The target is bS16, a protein of the small subunit of the bacterial ribosome. The site spans several strands and their neighboring loops and helices, mixing exposed hydrophobic side chains with many positive charges. The binder is an antibody Fv, numbered sequentially along each chain.

Target sequence: MTVIRLTRMGRNKKPFYRIVVTDSRKRRDSGWIESIGYFNPVVEPKVLKIDEERYNYWLSVGAKPSEKVKKLASK

Starting antibody: VH: EVQLVESGGGLVQPGRSLRLSCAASGFTLSSYNMHWARQVPGKGLEWVSGIFYNVVYLEYADSVKGRFAMSRDNAKNSLYLEMNSLRTEDTALYYCAKIPLYSTRSSRYDMDVWGQGTTVTVSS VL: DIQMTQSPSSLSASVGDRVTITCRASQSIHNELSWYQQKPGKAPKLLINSASRLQSGVPPWFSGSGSGTDFTLTISSLQPEDFATYYCQQKFMLPFTFGQGTKVEIK

Computed backbone of the complex, before any changes:
């Protein structure tokens, strides 16, 4: 099952996230299929950058965004 | 004809300050992740700092944190590195670079772009 | 910080040889590894992103493989223009550290 989720790339105490497409059946630390964006939760308003073309493609082929990703992408 | 051009290098005494500039042409600098890297001649590359565009995130290597400040001027399409409290260890060729962090084919500029570098020499 | 260790530090090879360079991460970096080529007096050039994605304009005799902690750059048939130093860089977690480099010399 292909999923779209956040994974942390920022240092300790300075959160910063990558939005990744991955296979939910694989180990958490195995390779990702694709990295399609970033999320900075520590500024106001919180800032999201997502490659809309790639996001929509993965949705069209049945990938499941996490609840956090779905909420962020809806604006 | 995408280009990055660094300037502002030179000879400077330890403890002093220097400002590096990086002018971008052929693309809008604020739309991409931008980085500074450095290299001592005959030695390896070292990542120095990065600014992640629209997400307003700055990060520095530990060796320069608290001494260097990276900034961007969108009107001039330019990137800056303010280097304070310079040490002899900071002597290097400094590159600015557009380095892709996406692993997707839809990136319009997924190729890296590097300048030619500007030399900083910190010596008494 | 994630340390990146390249092997070997240097090598000499003949035109047509298969060359293998390895890069090992101190912790898993998934597939967030890039390979760069740097020729003397020139800036680095990205060859491979995401461990195995060959960049546009890069010759087809370059390839990359690996995930997790162990990664390989392969030059399947070394050409005279491939004399250079090669660097890996992890782009998984800040700061984005480089390997120490591998110098490839043509005999």

All structures and outcomes here were predicted by a model, and none was tested experimentally. Each round was compared with the best design up to that point, the parent sequence.

Round 1 combined heavy-chain p.Leu101Val with light-chain p.Glu32Gln and was strongly favored by the calculation. Val101 still lay against target Tyr38 and added a backbone hydrogen bond to it. Gln32 stayed on target Trp32 but left Arg18. The new bond may have helped, though neither replacement was tested alone. Both entered the parent sequence.

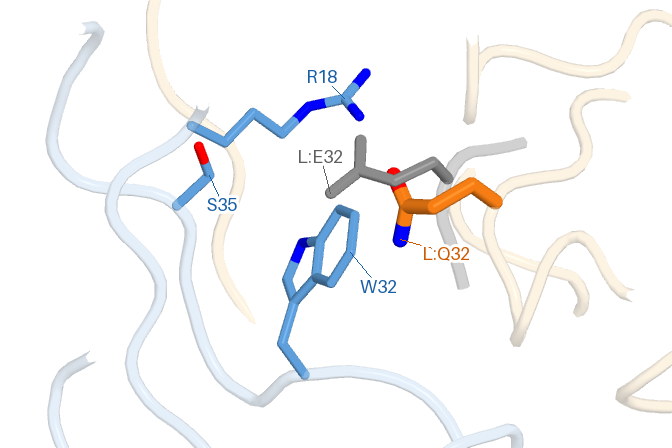
Light-chain p.Glu32Gln near target Arg18, Trp32 and Ser35, with the old side chain gray, the new one orange and target residues blue. These views use one predicted model apiece and draw its polar contacts as dashes; a bond that most other predictions lack is treated as absent in the text.

Round 2, heavy-chain p.Asn33Asp + p.Phe52His + p.Leu58Val with light-chain p.Phe92Leu, was far inferior by the score. The model could not place the antibody reliably. In the parent, heavy-chain Phe52 had nestled among target Met9, Phe16 and Tyr38, and light-chain Phe92 against Trp32. A polar histidine and a smaller leucine may have covered those surfaces poorly.

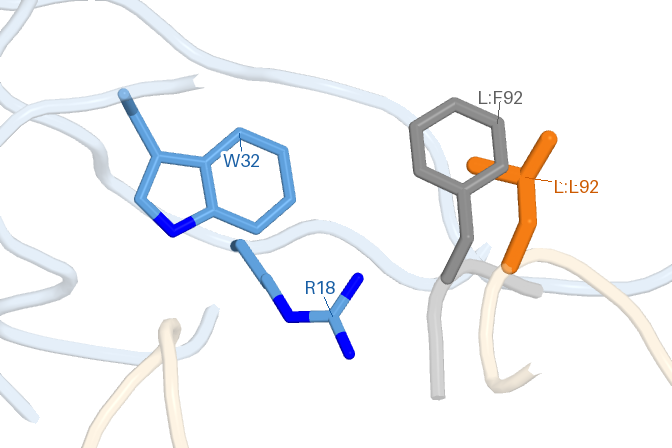
Light-chain p.Phe92Leu, laid onto the earlier design's pose, with target Arg18 and Trp32.

In round 3, heavy-chain p.Phe52Ile + p.Arg105Val with light-chain p.Asn31Lys + p.Met93Ser made the modelled interaction much weaker. Ile52 retained target Phe16 and Tyr38 but no longer reached Met9, and Lys31 gave up the asparagine's contact with target Gly31. Ser93 still touched Met9 and Val105 found target Arg54, but the set was discarded.

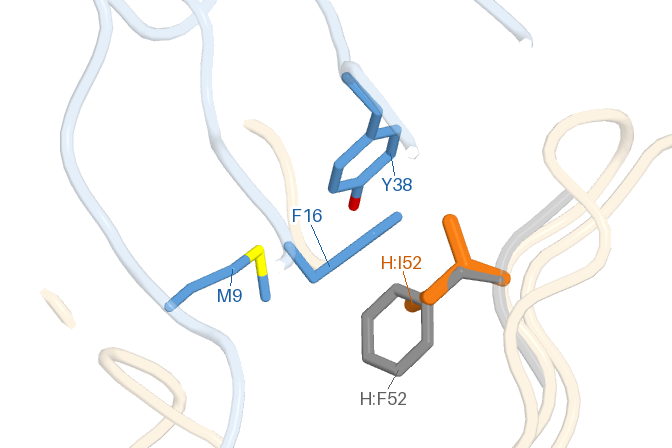
Heavy-chain p.Phe52Ile with target Met9, Phe16 and Tyr38.

Round 4 brought heavy-chain p.Tyr57Met + p.Ser103Asp + p.Arg105Glu, which the calculation heavily disfavored. No dependable complex emerged. Tyr57 had rested on target Lys14, Phe16 and Asn40 while hydrogen-bonding to the Lys14 backbone. Methionine has neither ring nor hydroxyl, a plausible cost, although the two new acids may also have mattered.

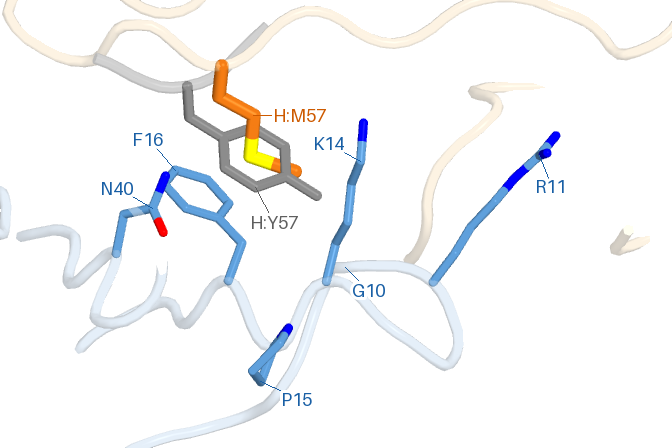
Heavy-chain p.Tyr57Met with target Lys14, Phe16, Asn40 and nearby residues.

With heavy-chain p.Asn54Tyr + p.Val55Ser + p.Thr104Leu + p.Arg108Glu in round 5, the modelled interaction got weaker. Val55 had sat among target Phe16, Tyr38, Val47 and Lys49, its backbone bonded to Asn40. The small, polar serine held none of this, which probably outweighed Tyr54's new contact with Lys49. Leu104 and Glu108 hardly engaged the target.

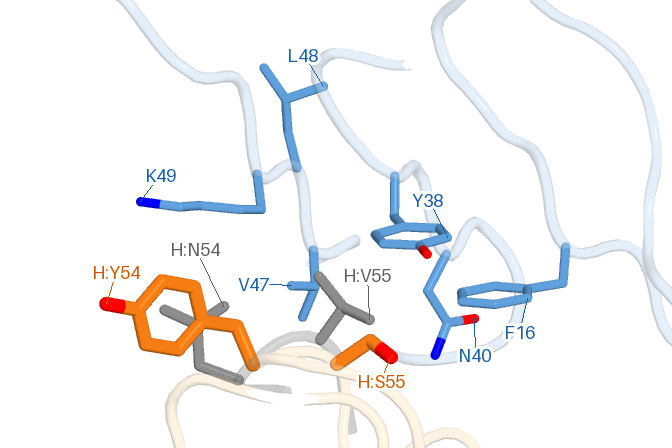
Heavy-chain p.Val55Ser + p.Asn54Tyr with target Phe16, Tyr38, Asn40, Val47, Leu48 and Lys49.

Round 6 paired heavy-chain p.Val55Asn with light-chain p.Met93Asp + p.Leu94Met + p.Pro95Tyr and proved far inferior by the score. Its binding position was unresolved. It put another polar group in Val55's largely hydrophobic niche and rewrote the light-chain stretch lying along target Met9 and Arg11. Either could have been responsible.

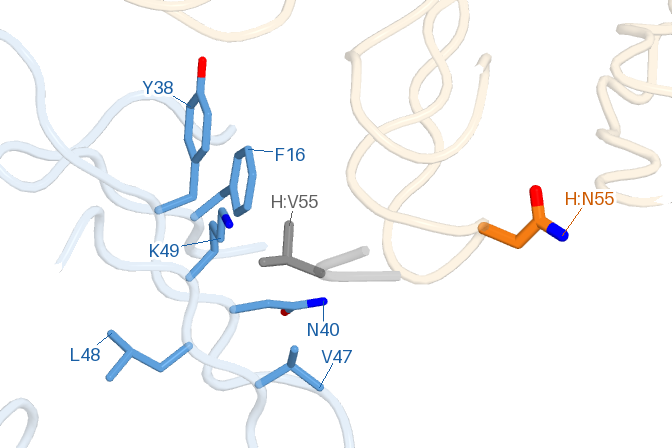
Heavy-chain p.Val55Asn, laid onto the earlier design's pose, near target Phe16, Tyr38, Asn40 and Val47.

Round 7, heavy-chain p.Asn33Asp + p.Tyr53Gln with light-chain p.Met93Ile, was favored by the calculation. Asp33 kept the hydrogen bond to target Tyr38 and also pressed against it, while position 53 moved from target Lys49 to Tyr38. Ile93 only grazed Met9, and heavy-chain Val101 let go of Tyr38, so the contacts only partly explain the gain. All three replacements were carried forward, showing that Asp33, also present in round 2, could be tolerated.

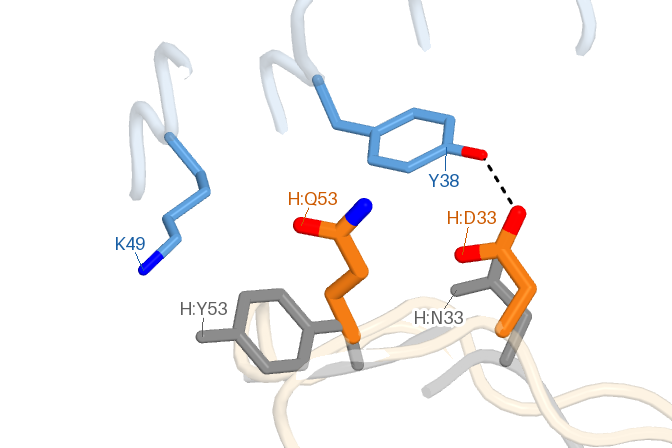
Heavy-chain p.Tyr53Gln + p.Asn33Asp with target Tyr38 and Lys49.

The modelled interaction got stronger in round 8, with heavy-chain p.Ile99Asp + p.Tyr102Phe and light-chain p.His30Val + p.Phe92Tyr. Tyr92 preserved the ring against target Trp32 and the backbone bond to Arg18. Val30 lay on target Asp29 and Gly31, whereas histidine had contacted Arg28 and Asp29. Neither heavy-chain position had a lasting contact before or after, leaving the source of the gain unclear. This became the parent sequence.

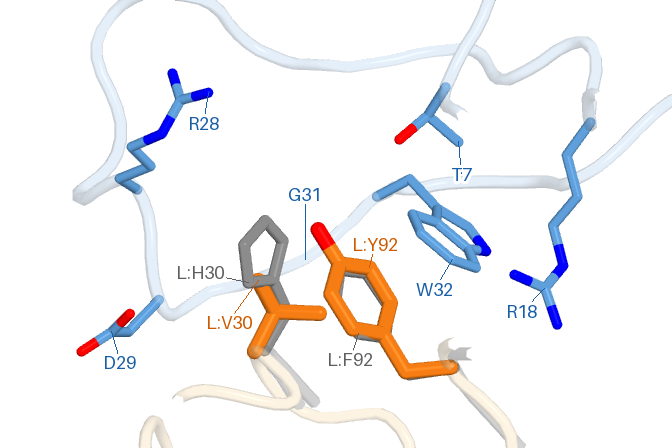
Light-chain p.Phe92Tyr + p.His30Val near target Arg18, Arg28, Asp29, Gly31 and Trp32.

Round 9 tried heavy-chain p.Gln53Tyr + p.Val56Pro with light-chain p.Ile93Met and was inferior by the score. Tyr53 regained target Lys49 and Pro56 touched Val47, but Met93 only brushed Met9, which Ile93 contacted in this parent. Heavy-chain Val55 also lost its backbone bond to Asn40, and Glu59 its salt bridge to Arg11. The rigid proline may have distorted that loop.

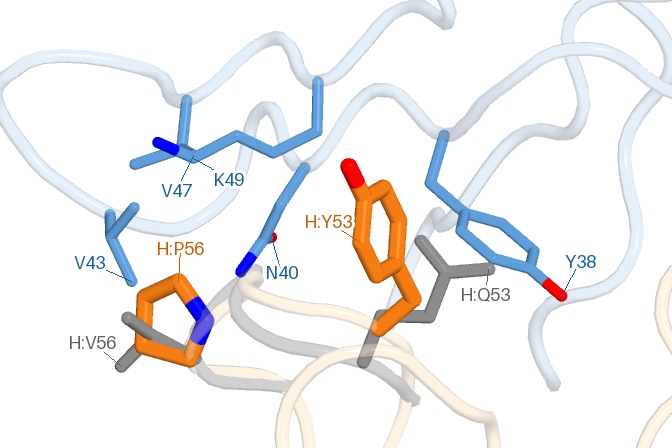
Heavy-chain p.Val56Pro + p.Gln53Tyr with target Tyr38, Asn40, Val43, Val47 and Lys49.

The calculation disfavored round 10, heavy-chain p.Asn54Tyr with light-chain p.Ile93Glu. Tyr54 again reached target Lys49, but Glu93 largely lost contact with Met9 and formed no salt bridge with nearby Arg8. A charge beside the methionine may have been a poor trade for a hydrophobic group.

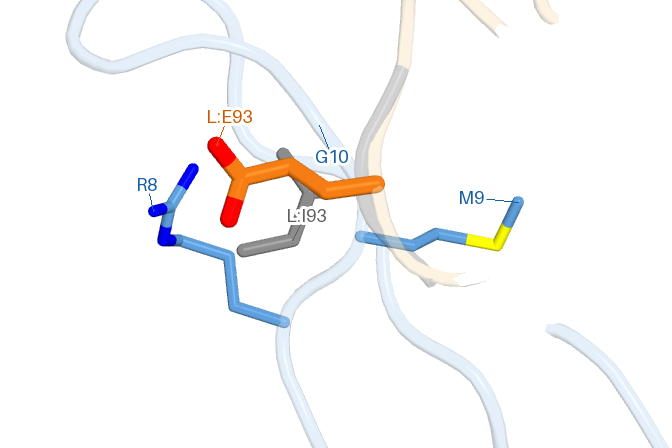
Light-chain p.Ile93Glu with target Arg8, Met9 and Gly10.

Round 11 joined heavy-chain p.Tyr57Asn + p.Glu59Leu to light-chain p.Leu94Asp + p.Phe96Trp, and the modelled interaction became far weaker. The prediction settled on no trustworthy arrangement. Besides removing the Tyr57 ring, the set took away the charge that paired with target Arg11 and Lys14, and altered two hydrophobic neighbors of Met9.

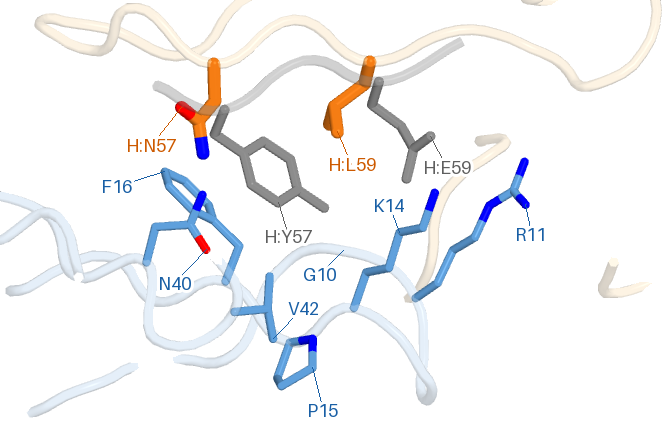
Heavy-chain p.Tyr57Asn + p.Glu59Leu near target Arg11, Lys14, Phe16, Asn40 and Val42.

Round 12, heavy-chain p.Asp33Asn + p.Ser103Tyr, came out about level by the score. Asn33 met target Tyr38 just as aspartate had, suggesting that the charge was dispensable. Tyr103 leaned on target Arg54, while heavy-chain Arg105 lost its salt bridge to Glu53. The parent sequence stayed.

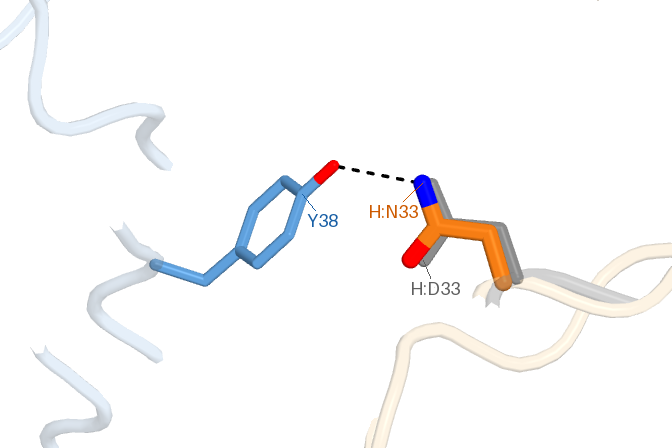
Heavy-chain p.Asp33Asn with target Tyr38.

In round 13, heavy-chain p.Tyr57Ala + p.Leu58Ile with light-chain p.Lys91Gly was sharply disfavored by the calculation. The antibody's placement was uncertain. Alanine could hardly fill the tyrosine's space, and the other replacements may have unsettled backbone bonds from Leu58 to target Lys14 and from Lys91 to target Arg18.

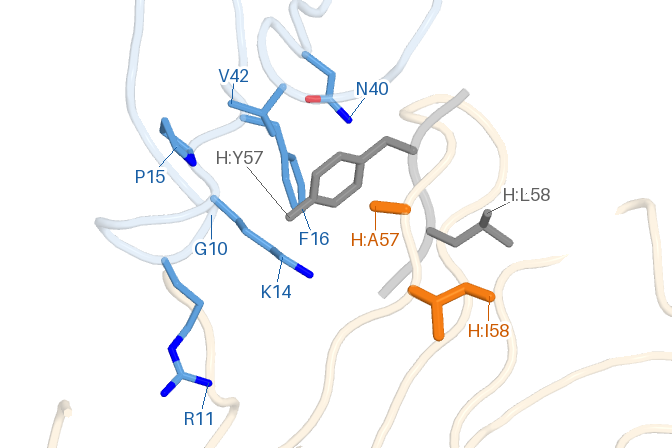
Heavy-chain p.Tyr57Ala + p.Leu58Ile near target Lys14, Phe16, Asn40 and Val42.

Heavy-chain p.Gln53Glu + p.Val56Ile + p.Tyr57Lys + p.Arg105Val, in round 14, weakened the modelled interaction greatly. Glu53 gained a salt bridge to target Lys49, and Ile56 spread over Phe16, Val47 and Lys49. However, Lys57 kept only Phe16, the backbone bonds of heavy-chain Val55 and Leu58 disappeared, and Val105 could not pair with target Glu53. The new contacts apparently did not compensate.

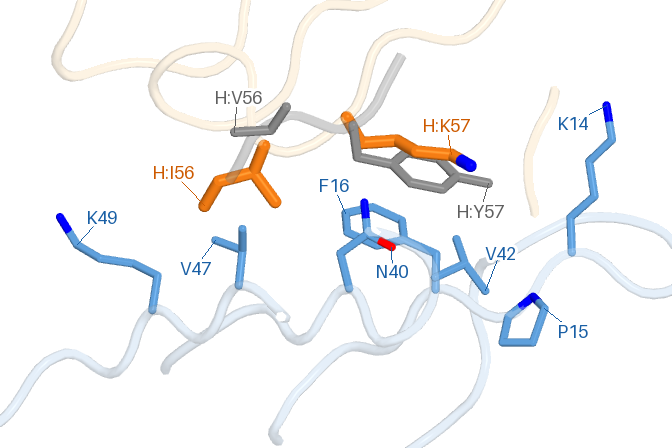
Heavy-chain p.Tyr57Lys + p.Val56Ile near target Lys14, Phe16, Asn40, Val47 and Lys49.

Round 15, heavy-chain p.Val55Pro + p.Tyr57Arg + p.Leu58Gly, was markedly inferior by the score. Pro55 only skimmed target Val47, Arg57 shifted to Val43, and Gly58 held nothing. Heavy-chain Val56 also released Asn40 and Glu59 released Arg11, suggesting that the loop had slipped from its seat.

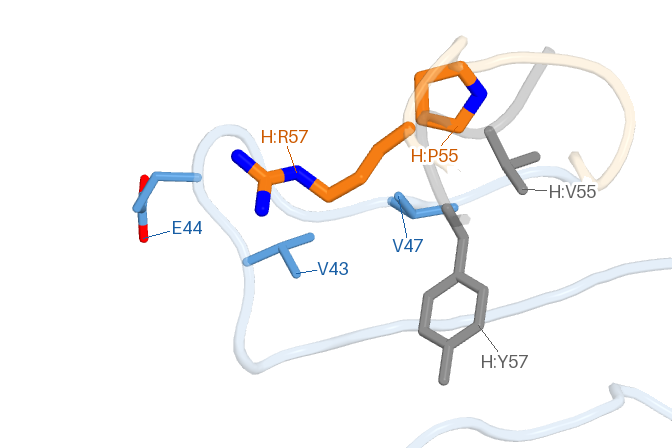
Heavy-chain p.Tyr57Arg + p.Val55Pro, with the old binder laid onto the new pose, near target Val43, Glu44 and Val47.

The best design was therefore that of round 8, which accumulated the replacements of rounds 1, 7 and 8. It was far superior to the start by the score, with a confidently predicted interface.

Final antibody: VH: EVQLVESGGGLVQPGRSLRLSCAASGFTLSSYDMHWARQVPGKGLEWVSGIFQNVVYLEYADSVKGRFAMSRDNAKNSLYLEMNSLRTEDTALYYCAKDPVFSTRSSRYDMDVWGQGTTVTVSS VL: DIQMTQSPSSLSASVGDRVTITCRASQSIVNQLSWYQQKPGKAPKLLINSASRLQSGVPPWFSGSGSGTDFTLTISSLQPEDFATYYCQQKYILPFTFGQGTKVEIK

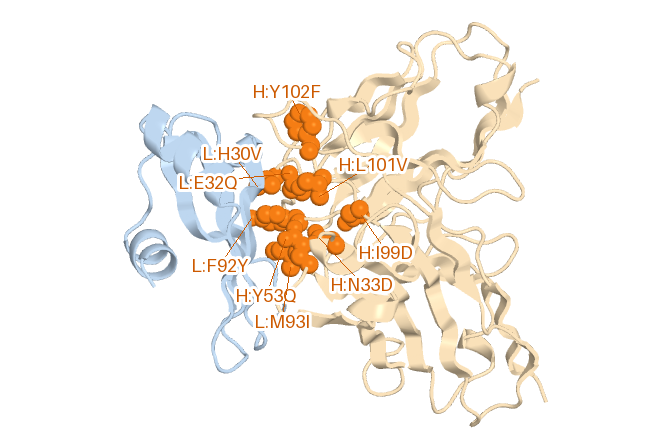
The whole final complex, with the target pale blue, the binder pale orange and side chains that differ from the start as orange spheres.

Since replacements always came in groups, preferences at single positions remain inferences. The predictions favor an intact second heavy-chain binding loop: aromatic Phe52 over target Met9, Phe16 and Tyr38, compact hydrophobic Val55 beside Phe16 and Val47, and Tyr57 offering both a ring and a hydrogen bond near Lys14. Backbone bonds to target Asn40 and Lys14 accompany these, with acidic heavy-chain Glu59 and Asp62 facing Arg11. At heavy-chain 33, either aspartate or asparagine can hydrogen-bond to target Tyr38.

On the light chain, the predictions favor an aromatic residue at 92 against target Trp32, and hydrophobic residues at 93, 94 and 96 around Met9. They argue against polar groups or proline at heavy-chain 55, loss of the rings at heavy-chain 52 and 57, and acids beside target Met9. Extra contacts with target Lys49 never came with a better design.